# Fitting an antibody Fv to a Bacillus AMP-binding enzyme

A surface that mixes charged side chains, small hydrophobic patches and exposed backbone poses a chemical problem: a binder must cover the nonpolar atoms while supplying partners for the polar groups it takes away from water. The site examined here, on an AMP-binding enzyme from Bacillus, combined an acidic helix, an adjoining strand and a lysine-bearing loop.

The target sequence, possibly a single domain of the enzyme, was: MYAGEIEDVLLGITGVIEAVVFSEKDENRGEIIRAVIVKEVSRELVDIQKECRQKLISYKQPRNWTVLSRLPKKPNGKVDKMKLRAKLLGNKLYNM

The starting Fv was: VH: QVQLQQSGPRLVRPSQTLSLTCAISGDSVSSSKRGWSWIRQSPSRGLEWLGRTLIFSRVYNYYAVSVKSRITVNPDTSRNQFTLQLNSVTPEDTALYYCARRDLESGSSWYFDYWGQGTLVTVSS VL: QSALTQPASVSGSPGQSITISCTGTSSDVGFQATVSWYQQHPDKAPKVLLYDTSDRPSGVSSRFSGSKSGNTASLTISGLQAEDQADYHCSSRAYGPLLVFGGGTKLTVL

Backbone model:
């Protein structure tokens, strides 16, 4: 599993405040990597993605990117990955 | 049983390079499940994280902004240790220096579970 | 840097409960992350008491508990004992991958 390595690389990129990485199903590739980040407003996503491409080999690259203003948290302050995935899925269902 | 054993000179002259070594037993510096940090402590600044190294598919280093221009942290897989080099020291770098391990297996928690014994480094002419 | 504010000292009597606070200077950094707590006796390295705000490592007494509300984390020591006299440090992740510590709190057991 590459999630920890990718999260560490993302957190080391200027302007990335938080980063969560997980796999998701893809019909063509089986599983792909999604990066969910919180970034400084002044930092452009395309520049973050460019640095990421320079620091990770191709099969570890996130194919899908989501930028949020904040991440859902558990009471202890850890990112709530289940709530995050539900939020992303709910946005999809809500737009139906 | 995991132990971190520090070594290095305790007196360094201004403008020289401070070099410390942290030898690891009971674990591996190359483990992708660990991060390896240097932290220092002084009366005026308290505890201050300086930087860390970790190894996934390659070595990844990150350094505190306050020392970023002067610091290098390197793993040495053949000797199972990691080092601190801090260039161009001044008396403000006088501190008790610790090496410490971060366990990455506990869900990316941000705490240090094992610490070295500490090395008091004095920067003075 | 003390981006996390702790009281300089606290005191209590054996058997009592005391609470040490750790307050961030920014609601968007430091406090979006979990908090860890360390105990440090004189001439010894810090020892982790709590991680992920409230979780205890194996071997740490249940007398130590933690919580977080808004920008403030709290370490509570119940049933205060003489050996609890030590310095206590909080730590959290600041901006990006940066780690910060509070200034530390000296606990005196009267």
């Amino acid at each position: 599993m590459y999630a920890g390595e990718i999260e560490d690389v993302l957190l080391g990129i200027t302007g990335v405040i938080e980063a969560v990485v997980f796999s998701e199903k893809d019909e063509n590739r089986g599983e792909i990597i999604r990066a969910v980040i919180v970034k400084e407003v002044s930092r452009e996503l395309v520049d973050i993605q460019k640095e990421c491409r320079q620091k990770l080999i191709s099969y570890k690259q996130p194919r899908n990117w989501t930028v949020l203003s904040r991440l859902p948290k558990k009471p202890n302050g850890k990112v709530d990955k289940m709530k995050l995935r539900a939020k992303l899925l709910g946005n999809k269902l809500y737009n139906m | 049983q995991v132990q971190l054993q520090q070594s290095g000179p305790r007196l360094v002259r201004p403008s020289q390079t401070l070099s410390l070594t942290c030898a690891i037993s009971g674990d591996s510096v190359s483990s992708s499940k660990r991060g390896w940090s240097w932290i220092r402590q002084s009366p005026s600044r308290g505890l201050e994280w300086l930087g860390r190294t970790l190894i996934f598919s390659r070595v990844y280093n990150y350094y505190a902004v306050s020392v970023k221009s002067r610091i290098t942290v390197n793993p040495d897989t053949s000797r199972n240790q990691f080092t601190l080099q801090l260039n161009s020291v001044t008396p403000e770098d006088t501190a008790l220096y610790y090496c410490a391990r971060r366990d990455l297996e506990s869900g990316s928690s941000w705490y240090f579970d094992y610490w070295g014994q500490g090395t008091l480094v004095t920067v003075s002419s | 840097q003390s981006a996390l504010t702790q009281p300089a000292s606290v005191s209590g009597s054996p058997g009592q409960s005391i609470t040490i606070s750790c307050t961030g200077t920014s609601s968007d950094v430091g406090f979006q992350a979990t908090v860890s707590w360390y105990q440090q006796h004189p001439d010894k390295a810090p020892k982790v008491l709590l991680y992920d705000t409230s979780d205890r490592p194996s071997g740490v007494s249940s007398r130590f508990s933690g919580s977080k509300s808004g920008n403030t984390a709290s370490l509570t020591i119940s049933g205060l004992q003489a050996e609890d006299q030590a310095d206590y440090h909080c730590s959290s992740r600041a901006y990006g991958p940066l780690l910060v510590f509070g200034g530390g709190t000296k606990l005196t057991v009267l």

Residues are numbered sequentially along each chain, not by an antibody convention. All structures and outcomes came from computational prediction, and real binding may differ. Each candidate was built from, and compared with, the best design so far, called the incumbent.

## Heavy-chain S108Y and light-chain R93V

Heavy-chain Ser108, in CDR-H3, grazed target Glu7, while light-chain Arg93, in CDR-L3, hydrogen-bonded to the backbone of target Ile17. The candidate carrying S108Y and R93V was strongly disfavored by the calculation.

No reliable complex emerged. Valine cannot supply arginine's side-chain hydrogen bond, and tyrosine needs much more room than serine, so either mutation could have been responsible.

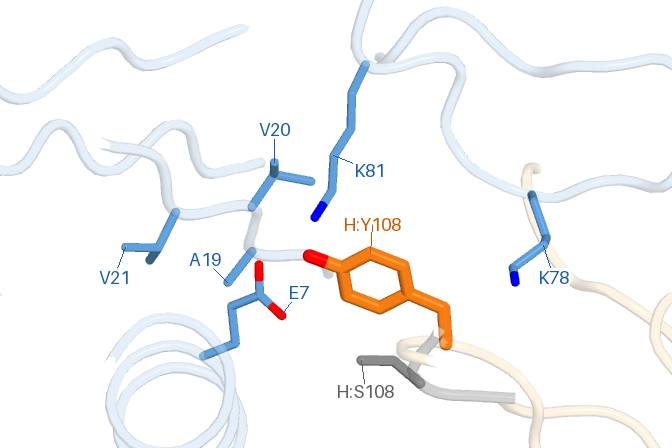
Heavy-chain S108Y is overlaid on the earlier pose near target Glu7, Ala19 and Val20, with the old side chain gray, the new one orange and target residues blue. Here and below, any dashes link polar atoms that lie close in one sampled model; some don't hold up in repeat predictions, and the text doesn't count them.

## Heavy-chain Y60E and W110V

These mutations replaced two heavy-chain aromatics: Tyr60 of CDR-H2, which rested on target Val9, and Trp110 of CDR-H3, which lay against target Leu11. The calculation heavily disfavored the pair.

The Fv could not be placed with confidence. Both rings had covered nonpolar side chains, a job for which charged glutamate and small valine were probably less suited.

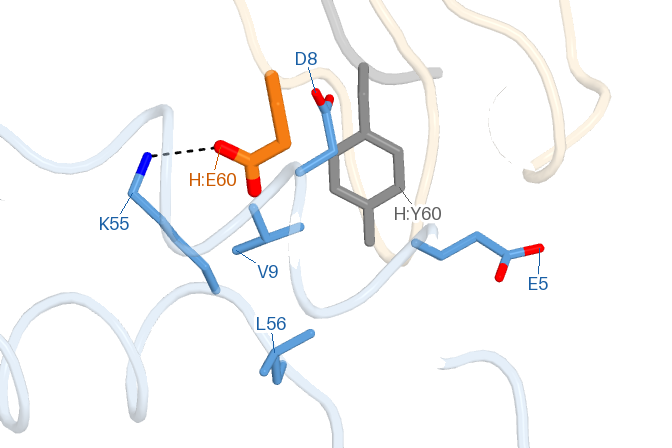
Heavy-chain Y60E is shown with target Asp8, Val9 and Lys55.

## Light-chain R93L

R93L alone exchanged the arginine that bonded to the target Ile17 backbone for leucine. This candidate was disfavored by a wide margin.

Its binding geometry was uncertain, but the single mutation showed that the position mattered. An exposed backbone carbonyl likely needed a hydrogen-bond donor with arginine's reach.

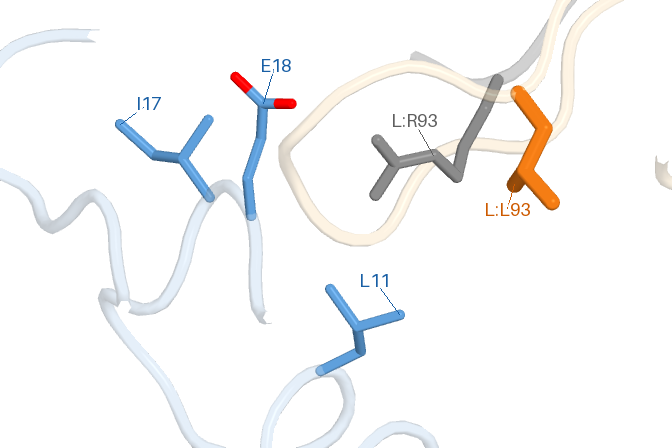
Light-chain R93L is superimposed on the earlier pose beside target Leu11, Ile17 and Glu18.

## Heavy-chain F56K and light-chain T34Q

Heavy-chain Phe56, in CDR-H2, leaned on target Glu5, and light-chain Thr34, in CDR-L1, sat against target Gly77 and Lys78. Together, F56K and T34Q were strongly disfavored.

The prediction offered no dependable contacts. Although lysine might seem a natural partner for glutamate, any attraction may have been outweighed by losing the ring or by lengthening the light-chain side chain.

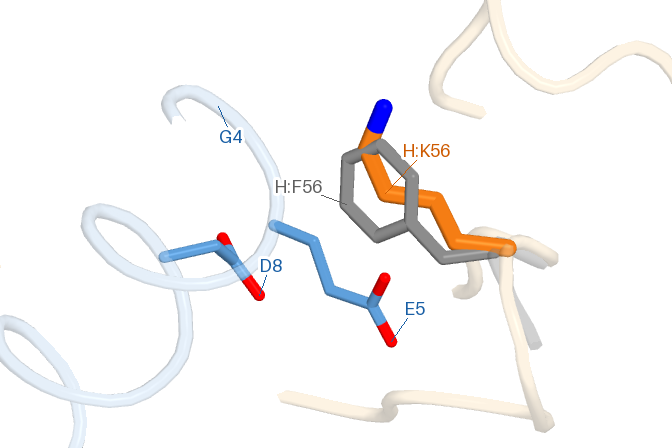
Heavy-chain F56K is placed on the earlier pose near target Gly4, Glu5 and Asp8.

## Heavy-chain S57G and L104G

Glycine replaced both heavy-chain Ser57, which brushed target Lys60 from CDR-H2, and Leu104, a CDR-H3 residue with no persistent target contact. The calculation strongly favored this candidate, and it became the incumbent.

Neither glycine added a contact, but other heavy-chain residues did. Lys33 formed a salt bridge with target Glu5, framework Tyr62 hydrogen-bonded to the target Asp8 backbone, and Ser106 met target Gly4. Glycine removes bulk and permits unusual backbone angles, so one or both mutations may have let the loops settle closer.

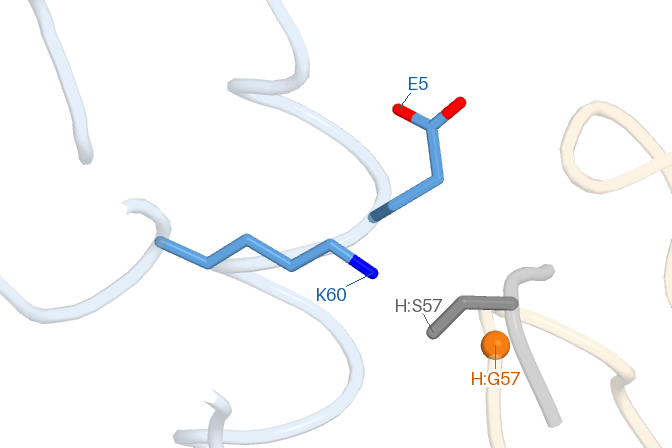
Heavy-chain S57G appears with target Glu5 and Lys60.

## Light-chain Y95K

In the incumbent, light-chain Tyr95 of CDR-L3 hydrogen-bonded to the target Gly15 backbone and to target Glu40, against which it also packed. Y95K was favored by the calculation and carried forward.

The lysine lay along target Ile17, and neighboring light-chain Gly96 gained a backbone-to-backbone hydrogen bond with that residue. A slender, flexible side chain plausibly eased the loop's approach to the strand.

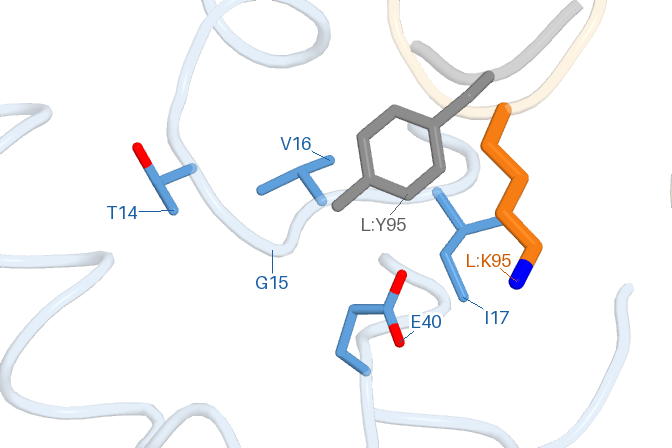
Light-chain Y95K is drawn with target Gly15, Ile17 and Glu40.

## Light-chain T34Y

T34Y put an aromatic ring where threonine had fitted against target Gly77 and Lys78. The calculation disfavored it sharply.

Tyrosine only skimmed target Val79. Light-chain Asp55 gained a salt bridge to target Lys78, but light-chain Thr53 lost its packing against target Asn76, and light-chain Lys95 and Gly96 lost their contacts with target Ile17. The ring was probably too large to fit without shifting the light chain.

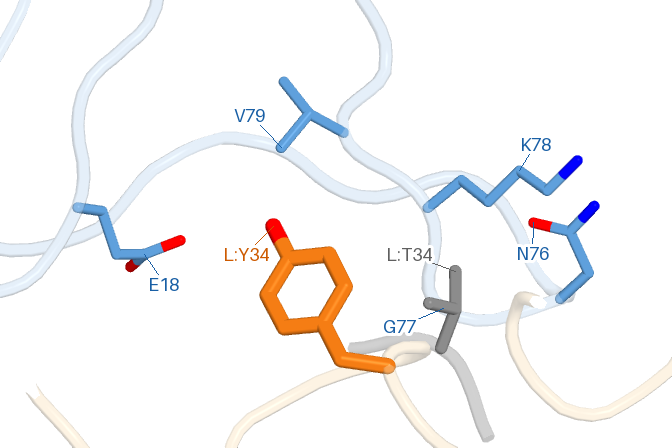
Light-chain T34Y is shown beside target Asn76, Gly77, Lys78 and Val79.

## Heavy-chain G107N and light-chain G96M

Both original glycines made hydrogen bonds through their backbones, heavy-chain Gly107 in CDR-H3 to target Glu7 and light-chain Gly96 in CDR-L3 to target Ile17. Combining G107N with G96M produced a strongly disfavored candidate.

The asparagine bonded to the target Ala19 backbone, and the methionine touched target Thr14 and Gly15. However, heavy-chain Arg52 and Tyr62 lost their bonds to target Asp8, and heavy-chain Lys33 no longer packed against target Glu5. The new contacts apparently came at the helix's expense, though neither mutation could be blamed individually.

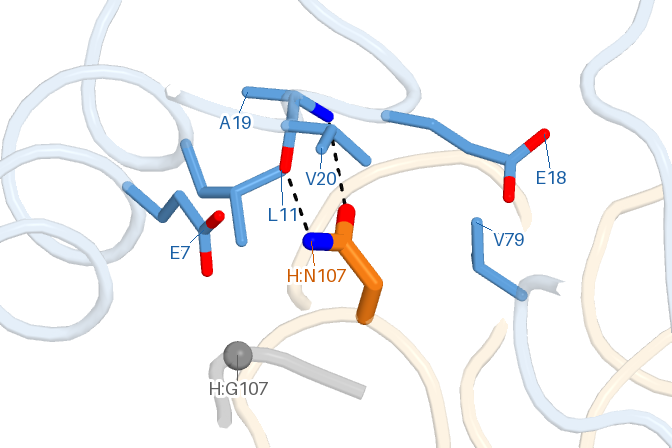
Heavy-chain G107N is shown near target Glu7, Glu18 and Ala19, with the earlier binder overlaid on the new pose.

## Heavy-chain S32G

S32G removed a CDR-H1 side chain that both touched and hydrogen-bonded to target Glu5. The calculation was essentially indifferent, and the incumbent stayed.

Glycine made only glancing contact with that glutamate, and heavy-chain Lys33 lost its packing and salt bridge there. The contacts did not explain why these losses cost so little.

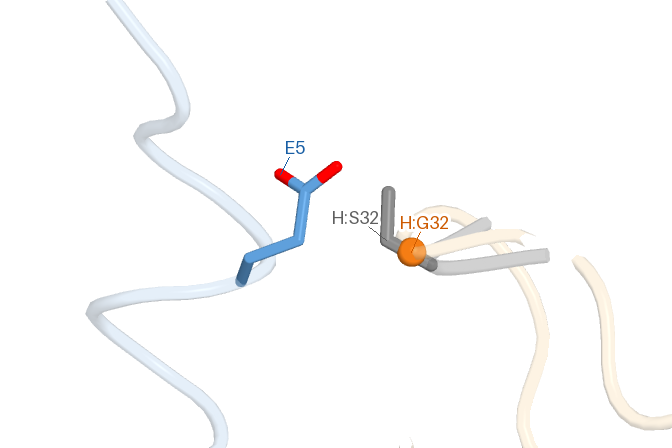
Heavy-chain S32G appears beside target Glu5.

## Heavy-chain S32N and R52K

S32N altered the same partner of target Glu5, while R52K replaced the CDR-H2 arginine that formed a salt bridge with target Asp8. This combination was heavily disfavored.

The lysine kept the salt bridge, but the asparagine packed against target Tyr2 instead. Heavy-chain Lys33 lost its hold on target Glu5, as did heavy-chain Leu54 on target Asp8. Conserving charge and polarity seemingly failed to conserve the local fit.

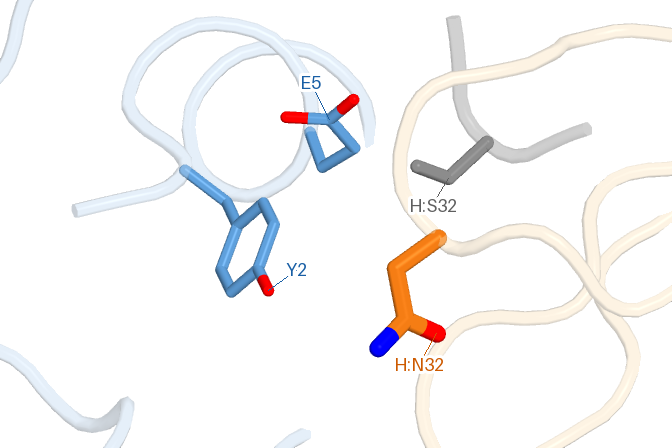
Heavy-chain S32N is drawn with target Tyr2 and Glu5.

## Heavy-chain L54T and light-chain R93Y

Heavy-chain Leu54, in CDR-H2, rested on target Asp8, and light-chain Arg93 still bonded to the target Ile17 backbone. The calculation strongly disfavored L54T with R93Y.

Threonine found no lasting contact, tyrosine merely grazed target Asp8, and heavy-chain Ser32 and Lys33 lost contacts with target Glu5. The result was consistent with a need for the arginine, although L54T may have contributed.

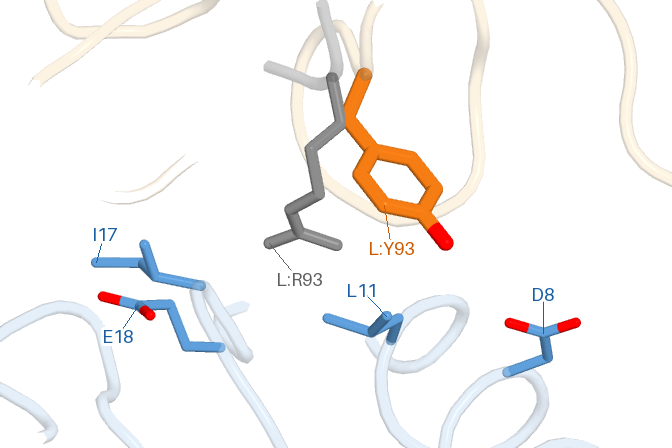
Light-chain R93Y is shown among target Asp8, Leu11, Ile17 and Glu18.

## Heavy-chain G107Q and light-chain T53S

G107Q changed the heavy-chain glycine whose backbone bonded to target Glu7. T53S trimmed a methyl group from the CDR-L2 threonine that touched target Asn76 and hydrogen-bonded to its backbone. Favored by the calculation, this candidate became the incumbent.

Serine preserved both of threonine's interactions. Glutamine packed against target Glu18 and Ala19, hydrogen-bonding to the former and to the backbone of the latter. Its reach toward the strand offered a plausible explanation, but the two mutations were not tested separately.

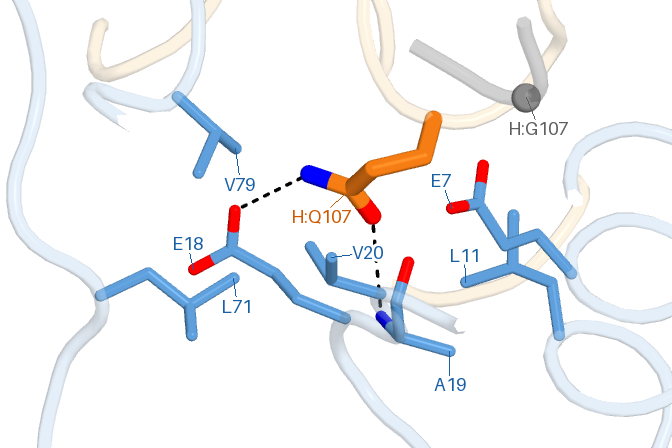
Heavy-chain G107Q appears with target Glu7, Glu18, Ala19 and Val20.

## Light-chain T34Q

T34Q, now on its own, lengthened the side chain facing target Gly77 and Lys78. It was disfavored by a large margin.

No trustworthy pose resulted. Because glycine has no side chain, a partner sits close to the target backbone there, which probably left too little room even for flexible glutamine.

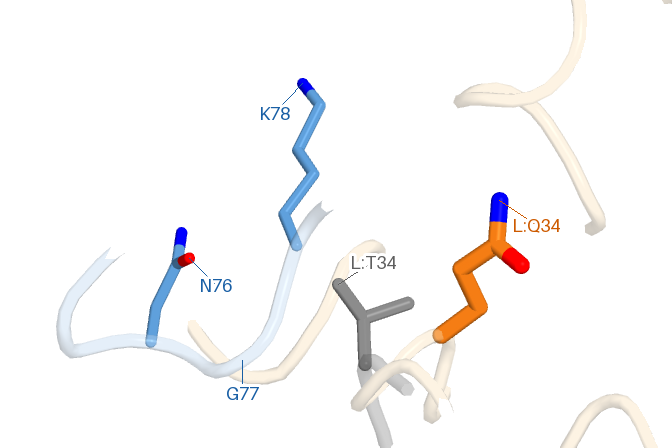
Light-chain T34Q is drawn beside target Asn76, Gly77 and Lys78.

## Light-chain T34H

T34H substituted a compact polar ring for the threonine resting on target Gly77 and Lys78. The calculation strongly disfavored the mutation.

Histidine made no consistent contact. Light-chain Ala33 gained packing against target Gly77, and light-chain Gln32 traded its bond to target Lys73 for one to target Glu18, which heavy-chain Gln107 released. As with tyrosine, added bulk seemed to displace the neighbors.

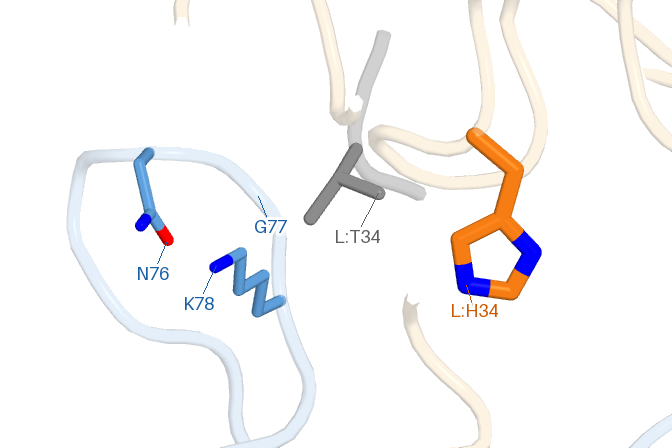
Light-chain T34H is shown with target Asn76, Gly77 and Lys78.

## Light-chain A33I

A33I enlarged a CDR-L1 alanine that lightly touched target Lys73, Asn76 and Gly77. This candidate was disfavored by the calculation.

Isoleucine only brushed target Glu18, Lys73 and Gly77. Meanwhile, light-chain Gly96 lost its bond to target Ile17, and heavy-chain Lys33 its packing against target Glu5. The branched side chain may have nudged the Fv without finding a pocket.

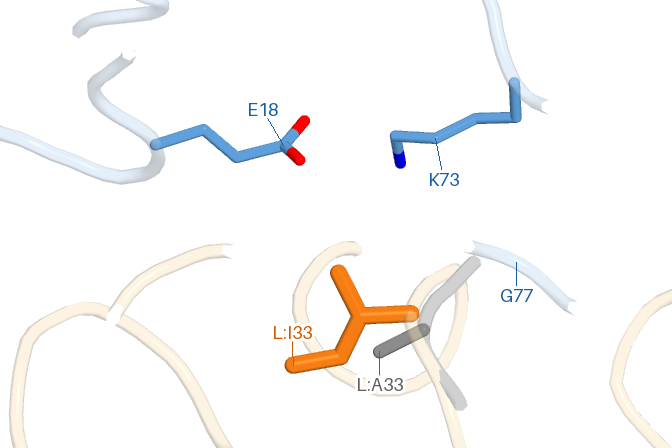
Light-chain A33I appears near target Glu18, Lys73 and Gly77.

## Heavy-chain K33L and light-chain S53D

K33L replaced the CDR-H1 lysine that packed and formed a salt bridge with target Glu5. S53D changed the serine bonded to the target Asn76 backbone. The pair was strongly disfavored.

The complex could not be modelled reliably. Leucine cannot form a salt bridge, and charged aspartate cannot donate a side-chain hydrogen bond to a carbonyl, so either loss might have mattered.

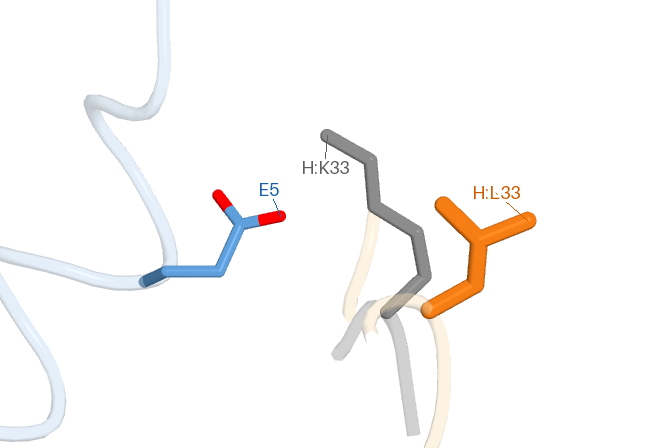
Heavy-chain K33L is overlaid on the earlier pose beside target Glu5.

## Heavy-chain S57G, L104G and G107Q with light-chain T53S and Y95K

The best design in the series carried these five mutations. The calculation strongly favored it over the start and predicted its interface with confidence.

Its sequence was: VH: QVQLQQSGPRLVRPSQTLSLTCAISGDSVSSSKRGWSWIRQSPSRGLEWLGRTLIFGRVYNYYAVSVKSRITVNPDTSRNQFTLQLNSVTPEDTALYYCARRDGESQSSWYFDYWGQGTLVTVSS VL: QSALTQPASVSGSPGQSITISCTGTSSDVGFQATVSWYQQHPDKAPKVLLYDSSDRPSGVSSRFSGSKSGNTASLTISGLQAEDQADYHCSSRAKGPLLVFGGGTKLTVL

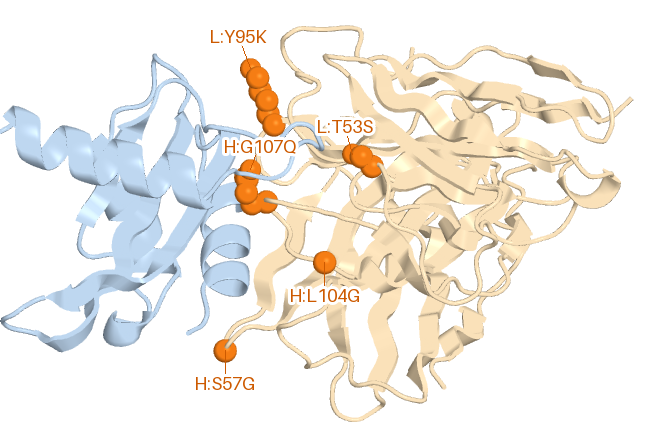
The whole complex is shown with the target pale blue, the binder pale orange and side chains that differ from the start as orange spheres.

Along the target's acidic helix, the predictions favored positive charges flanked by aromatic rings. Heavy-chain Lys33 and Arg102 paired with target Glu5 and Asp8, respectively, although one candidate lost the Glu5 bridge at little cost. Heavy-chain Phe56 nestled among target Tyr2, Glu5, Ile6, Leu56 and Lys60, while heavy-chain Tyr60 and Tyr62 covered target Val9 and Gly12.

At the strand, the preferred design used long polar side chains and backbone hydrogen bonds. Light-chain Arg93 and Gly96 bonded to the target Ile17 backbone, light-chain Lys95 paired with nearby target Glu40, and heavy-chain Gln107 reached target Glu18 and Ala19. Against the target loop from Lys73 to Lys78, short light-chain residues fared best: Ala33, Thr34, a hydroxyl at position 53, and Asp52 to meet target Lys78.

For predicted binding, the changes to avoid were added bulk at light-chain positions 33 and 34, replacement of light-chain Arg93 and, on the weaker evidence of paired mutations, removal of the heavy-chain aromatics. The predictions also favored glycines at heavy-chain positions 57 and 104 together, probably because they let other residues reach the target.